# Exploring a minibinder's interface with a sulfurtransferase

The starting design was a helical, 64-residue minibinder against a sulfurtransferase from Alphaproteobacteria.

Target: MSLIYADDLAPDAALKCLLEDSSTYLIDVRTKAETIFVGVPQLSNLENGVDLSEKYCLIEWQLFPSMQTNDSFIDELSARLDKWRSHDGVEAADRVLLFLCRSGVRSAYAADVATKMGCNKSYNISGGFEGDVNDGGHRSHLSGWKFTGLPWSQ

Starting binder: HLTIAERIFELVKKKLPGYSEKLLEKIKNFLDSKVKDNKELFKDEEDIEKQAEDIVKFTRENAK

Predicted starting complex, target first:
Amino acid sequence: MSLIYADDLAPDAALKCLLEDSSTYLIDVRTKAETIFVGVPQLSNLENGVDLSEKYCLIEWQLFPSMQTNDSFIDELSARLDKWRSHDGVEAADRVLLFLCRSGVRSAYAADVATKMGCNKSYNISGGFEGDVNDGGHRSHLSGWKFTGLPWSQ
Amino acid sequence: HLTIAERIFELVKKKLPGYSEKLLEKIKNFLDSKVKDNKELFKDEEDIEKQAEDIVKFTRENAK
């Protein structure tokens, strides 16, 4: 099955978008358990006192522990889009959305759904937060937000 | 000698009686994976009980 979204972006390119475009949002689609046990991107206390923490949100693509699809994903994203448009007047087709998961798989599916909802500038963050598994069975050694050295916290 | 992940899982298992072995196996695999790759995040022994409680909470919220 072919997924349709604007493009894959490396984590550092995604952070650059957040810094340069005030209407861009970072959407973490991991489970709540993952955010607690692994950590999250740190968008506060950035260089020059920049604080982008309001640009991060969690909308779970799958639910821990079964990992079944979150039937409310579209409704949750739609509610966020309405709230953001009410605040800044940017329409869904013109808003950049950056989707993040563990390794880039769930977030590609989330970006495809967002595109079908009319969010034409939906991007998948390649490698996700933790990155792909290396030959030794360990993550964050080849790709991902953590491997790239971007700020994160637990 | 139990790993941190095994210690958390044993507490979770005791608090979730009646859940299927398949679901409990998914929880165990989650813990093994996250601790294996994120050992620096699991350095406080006092957090084991809190982490088990979080897992139990999320499981009850999302499972039937």

The binder sat on the target through its second and third helices and the loop between them. Its I27, F30, L31, I55 and F58 covered a largely hydrophobic patch around the target's F37 and F64, while its residues 33 to 38 met a more polar region including the target's R102, E130 and H138.

All structures and changes in binding here were computed, not measured. Each mutant was built on and compared with the reference, the best design up to that point.

## F to Y at position 30, N to Y at 38, L to Y at 41

With these three tyrosines on the binder, predicted binding went down against the reference. F30 had rested on the target's A33, E34, F37 and F64. In the binder's loop, N38 had hydrogen-bonded to the target's E130 and K146, and L41 had touched V38, W152 and Q154. The mutant had no reliable pose, and no single change could be blamed.

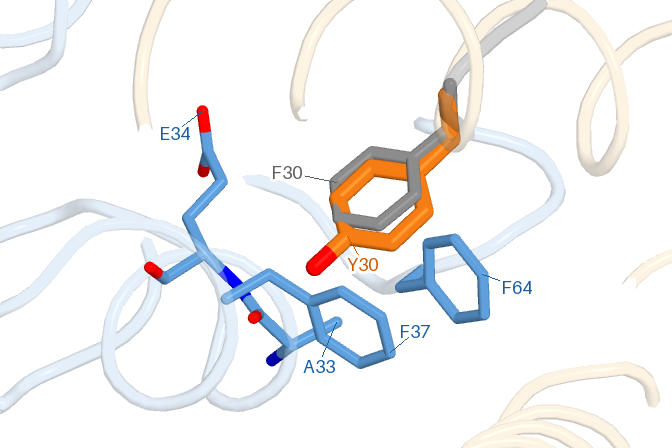
F to Y at position 30, overlaid on the earlier pose near A33, E34, F37 and F64, with the old side chain gray, the new one orange and target residues blue. In every panel, a dashed line is a polar contact in that particular model; some don't hold up in repeat predictions, and the text doesn't count them.

## L to H at position 41

Consider L to H at position 41 alone, which worsened predicted binding and left the docking uncertain. A polar ring may be a poor substitute for leucine against the target's V38 and W152.

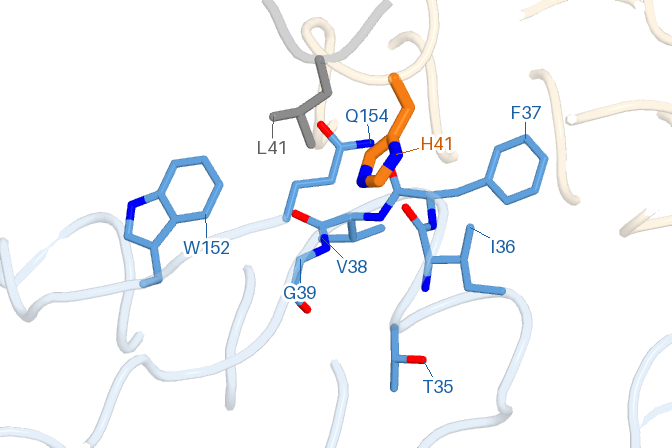
L to H at position 41, overlaid on the earlier pose near target V38, W152 and Q154.

## Q to K at position 51

For Q to K at position 51, the affinity prediction was a large improvement over the reference. In the third helix, glutamine had touched only the target's F37. Lysine reached I36 as well, as did the binder's D54. Lysine's long hydrocarbon stem probably suited these greasy residues, and the change was kept.

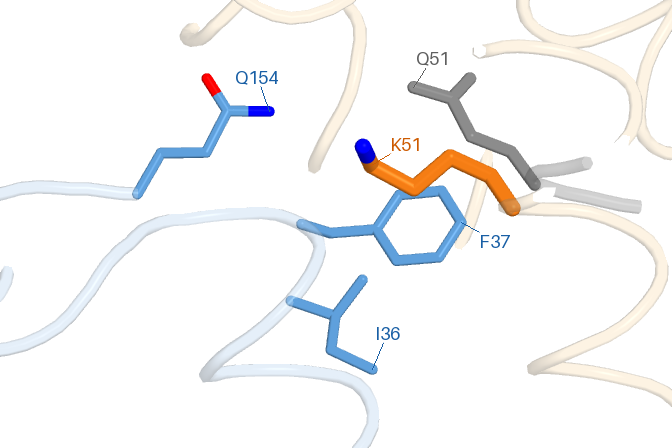
Q to K at position 51, with target I36, F37 and Q154.

## F to S at position 30

F to S at position 30 on the binder sent predicted binding far below the reference, with no dependable pose. Serine is presumably too small and polar to fill the space between the target's A33, F37 and F64.

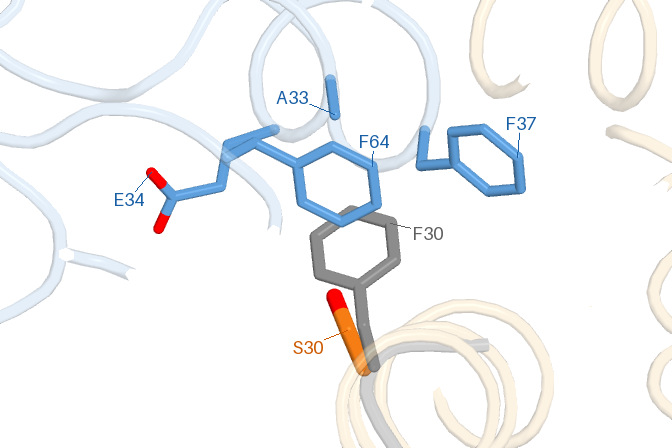
F to S at position 30, overlaid on the earlier pose near target A33, E34, F37 and F64.

## S to D at position 33

Next came S to D at position 33, which improved predicted binding. This second-helix serine had hydrogen-bonded to the target's R102 at the start, but had no stable contact in the reference. Aspartate formed a salt bridge with that arginine, a plausible source of the gain. The binder's I8, K34 and D37 also picked up contacts, and this mutant became the reference.

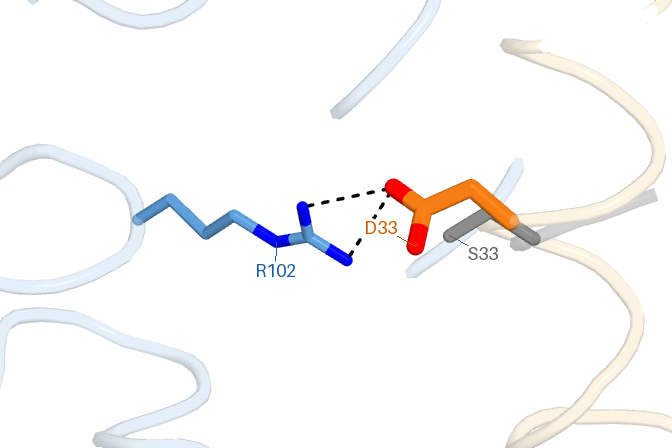
S to D at position 33, with target R102.

## F to L at position 30

The affinity forecast for F to L at position 30 was a steep decline. No trustworthy pose emerged, even though leucine is hydrophobic. Together with the serine result, this suggested that the target's F37 and F64 favor a broad aromatic ring here.

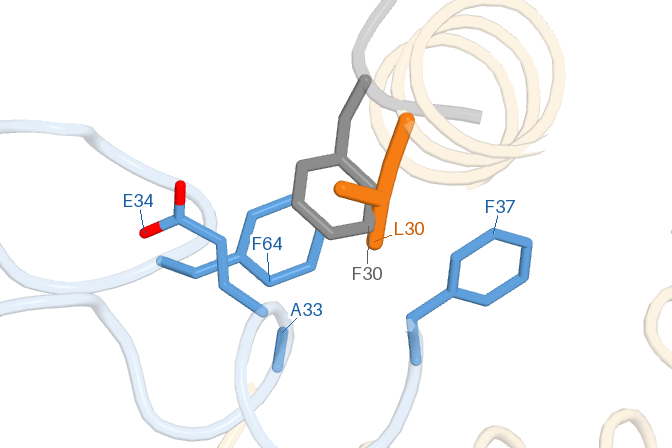
F to L at position 30, with target A33, E34, F37 and F64.

## K to Y at position 51

With K to Y at position 51 on the binder, predicted binding fell sharply. The mutant could not be placed with confidence. A rigid ring may not fit where the flexible lysine lay along the target's I36 and F37.

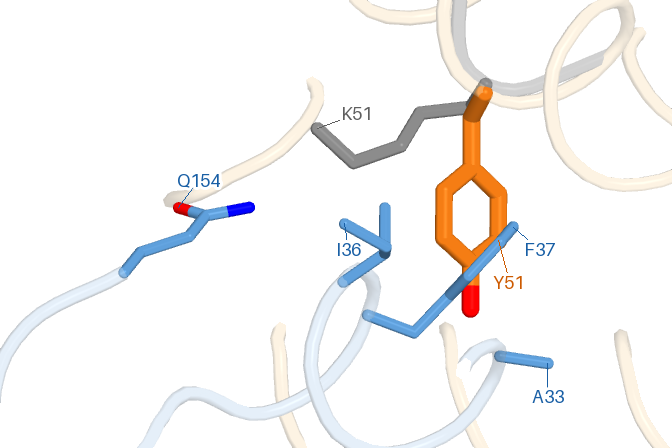
K to Y at position 51, overlaid on the earlier pose near target A33, I36, F37 and Q154.

## D to E at position 54

Take D to E at position 54, which left predicted binding about the same. Either acid only grazed the target's I36 from the third helix, so the extra length apparently added little. Aspartate stayed.

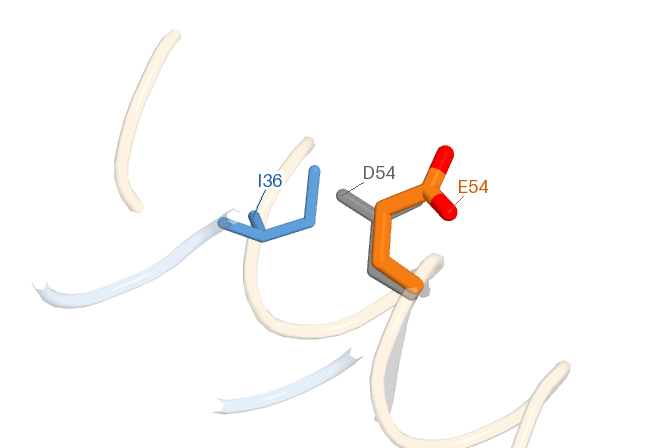
D to E at position 54, with target I36.

## I to L at position 27, K to Y at 51, T to Q at 59

Expected affinity for this trio dropped far below the reference, and its pose was unresolved. The binder's I27 had leaned on the target's F64 and P65, and T59 on P65. Tyrosine at 51 had been very costly alone, so the other changes could not be judged.

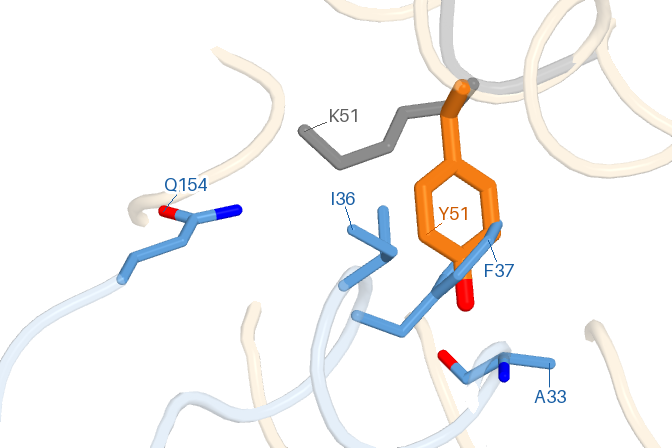
K to Y at position 51, overlaid on the earlier pose near target A33, I36, F37 and Q154.

## L to F at position 31, L to M at 41, K to R at 51

These changes on the binder took predicted binding far down. L31 had touched the target's F37, L41 its V38 and Q154, and K51 its I36 and F37. Each swap preserved hydrophobicity or charge but altered shape, perhaps crowding this surface. Without a credible pose or separate mutants, the cause remained open.

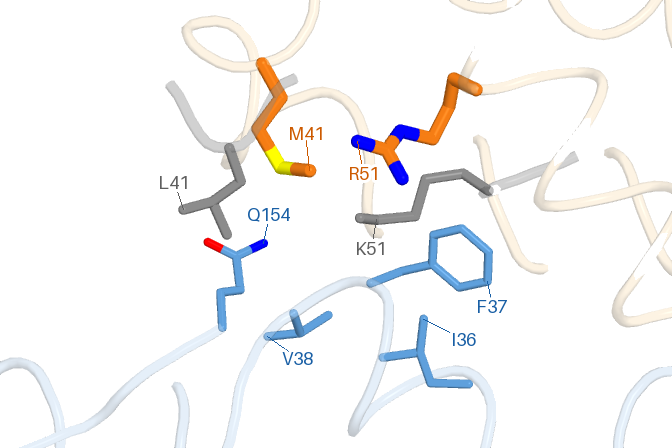
L to M at position 41 and K to R at 51, with target I36, F37, V38 and Q154.

## I to L at position 55

Consider I to L at position 55, which strengthened predicted binding. Leucine retained this third-helix position's contacts with the target's F37 and F64 and added A33. Branching farther from the backbone probably let it fill the patch more fully. It was carried forward.

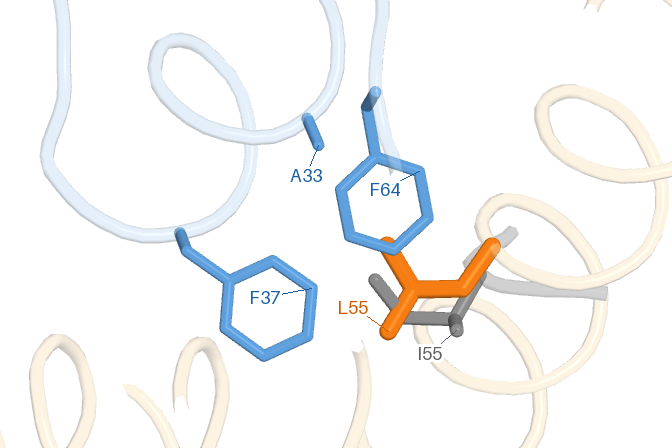
I to L at position 55, with target A33, F37 and F64.

## I to Y at position 27

For I to Y at position 27, computed affinity showed a large decline, and no convincing pose was found. Isoleucine had nestled against the target's F64 and P65, where tyrosine may simply be too bulky.

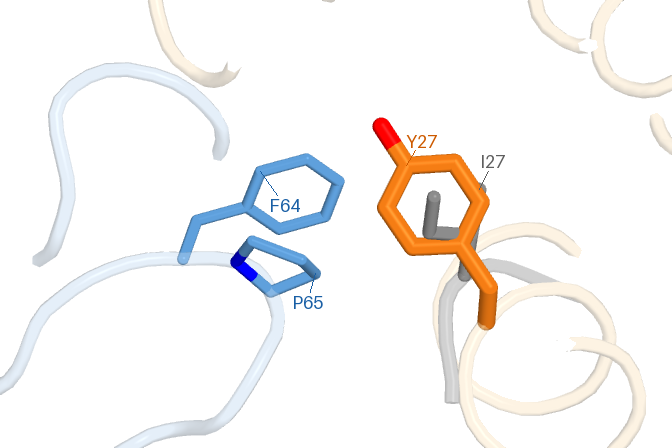
I to Y at position 27, overlaid on the earlier pose near target F64 and P65.

## K to Y at position 51, alongside L55

K to Y at position 51 on the updated binder put predicted binding far below the reference. Again there was no reliable pose. The nearby L55 evidently did not help the ring fit against the target's I36 and F37.

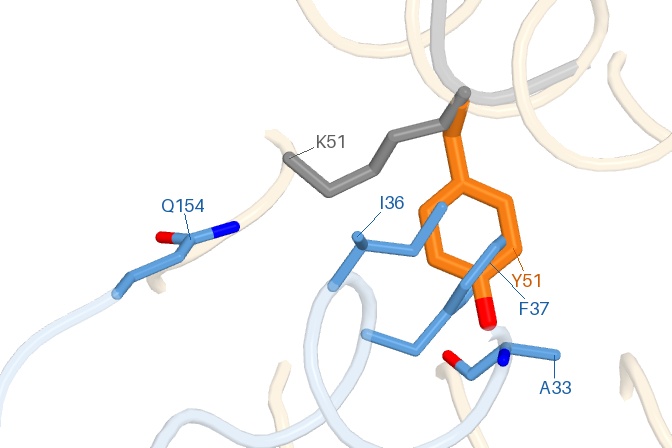
K to Y at position 51, overlaid on the earlier pose near target A33, I36, F37 and Q154.

## K to R at position 26, D to L at 33, N to R at 62

Next came this combination, which weakened predicted binding. The binder's R26 preserved lysine's contacts with the target's S66, but L33 gave up the salt bridge to R102. At 62, arginine traded a hydrogen bond with the target's F64 backbone for a salt bridge with E60, while approaching the like-charged K32. The lost bonds and the repulsion could each have contributed.

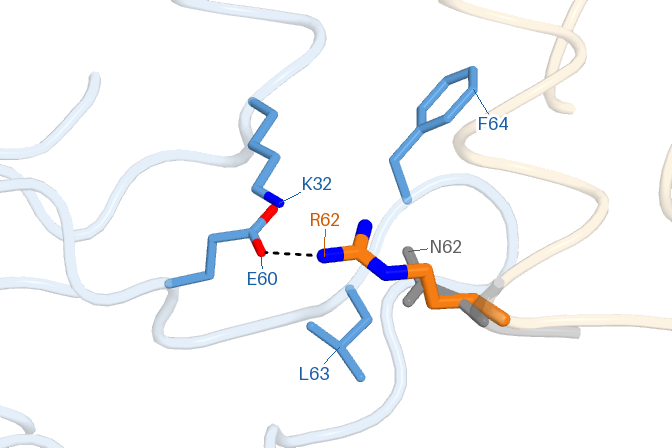
N to R at position 62, with target K32, E60, L63 and F64.

## L to D at position 23, K to P at 34, D to Y at 37

The affinity prediction for these changes was a steep decline, with no settled pose. The binder's L23 had rested on the target's P65 and S66, K34 had formed salt bridges with E34 and E130, and D37 had hydrogen-bonded to H138 and the R139 backbone. A charge on a packing surface, a proline in a helix and lost hydrogen bonds were all possible causes.

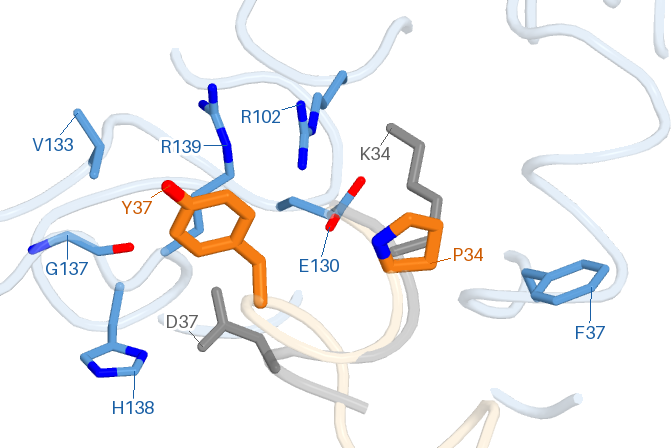
K to P at position 34 and D to Y at 37, overlaid on the earlier pose near target F37, R102, E130, H138 and R139.

## K to Q at position 26, K to V at 34, D to Q at 54

With this set on the binder, predicted binding rose above the reference. Q26 still touched the target's S66 but lost the backbone hydrogen bond, and Q54 stayed against I36. V34 kept contact with the target's F37 and V38, shedding lysine's salt bridges along with its closeness to the positive R102. Relief of that repulsion may have helped, though no change was isolated. All three were kept.

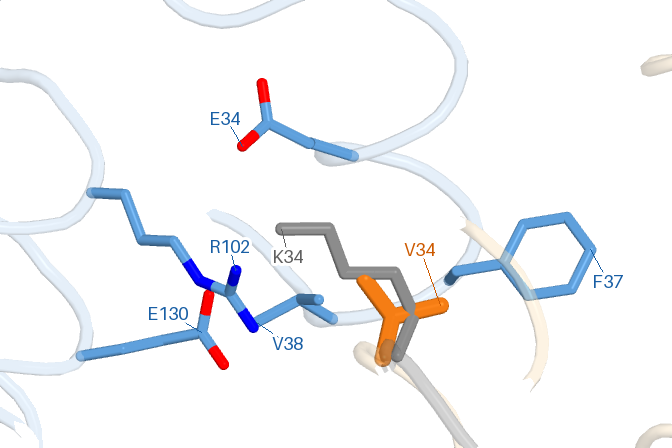
K to V at position 34, with target E34, F37, V38, R102 and E130.

## N to Y at position 38, T to W at 59, E to D at 61

Consider these changes, which greatly worsened predicted binding. The binder's Y38 hydrogen-bonded to the target's E130 instead of K146, W59 stayed on P65, and D61 lost a faint contact with K32. The binder's K36 also let go of the target's G137 and H138, and V34 left V38, despite new contacts from Q26 and V35. The larger rings may have shifted the fit, but their roles could not be separated.

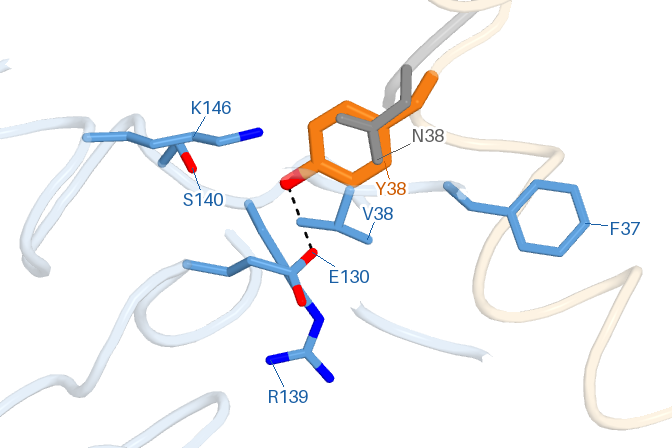
N to Y at position 38, with target F37, V38, E130, R139, S140 and K146.

## The best design and what the target wants

The best design carried Q26, D33, V34, K51, Q54 and L55. It had a confidently modelled interface and was predicted to bind far better than the start.

Final binder: HLTIAERIFELVKKKLPGYSEKLLEQIKNFLDDVVKDNKELFKDEEDIEKKAEQLVKFTRENAK

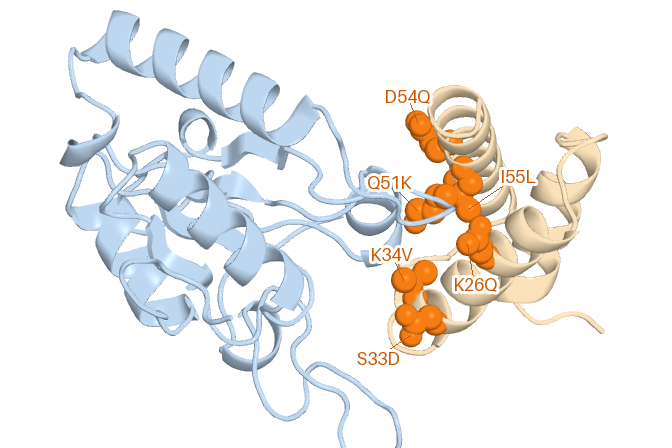
The final complex, with the target pale blue, the binder pale orange and the changed side chains as orange spheres.

The predictions favored close hydrophobic packing around the target's F37 and F64: phenylalanine at binder position 30, isoleucine at 27, leucine at 55 and a slender lysine at 51 reaching I36. The binder's L31 and F58 also lined this patch, and leucine suited position 41, beside the target's V38 and W152.

At the polar edge, they favored aspartate at 33 facing the target's R102. The binder's K36, D37, N38 and N62 supplied hydrogen bonds, though none was tested alone. V34, Q26 and Q54 were supported only as a group.

They argued against smaller, nonaromatic residues at 30, tyrosine at 27 or 51, and histidine at 41. A hydrophobic patch did not make bigger side chains better, and shape appeared to matter as much as greasiness.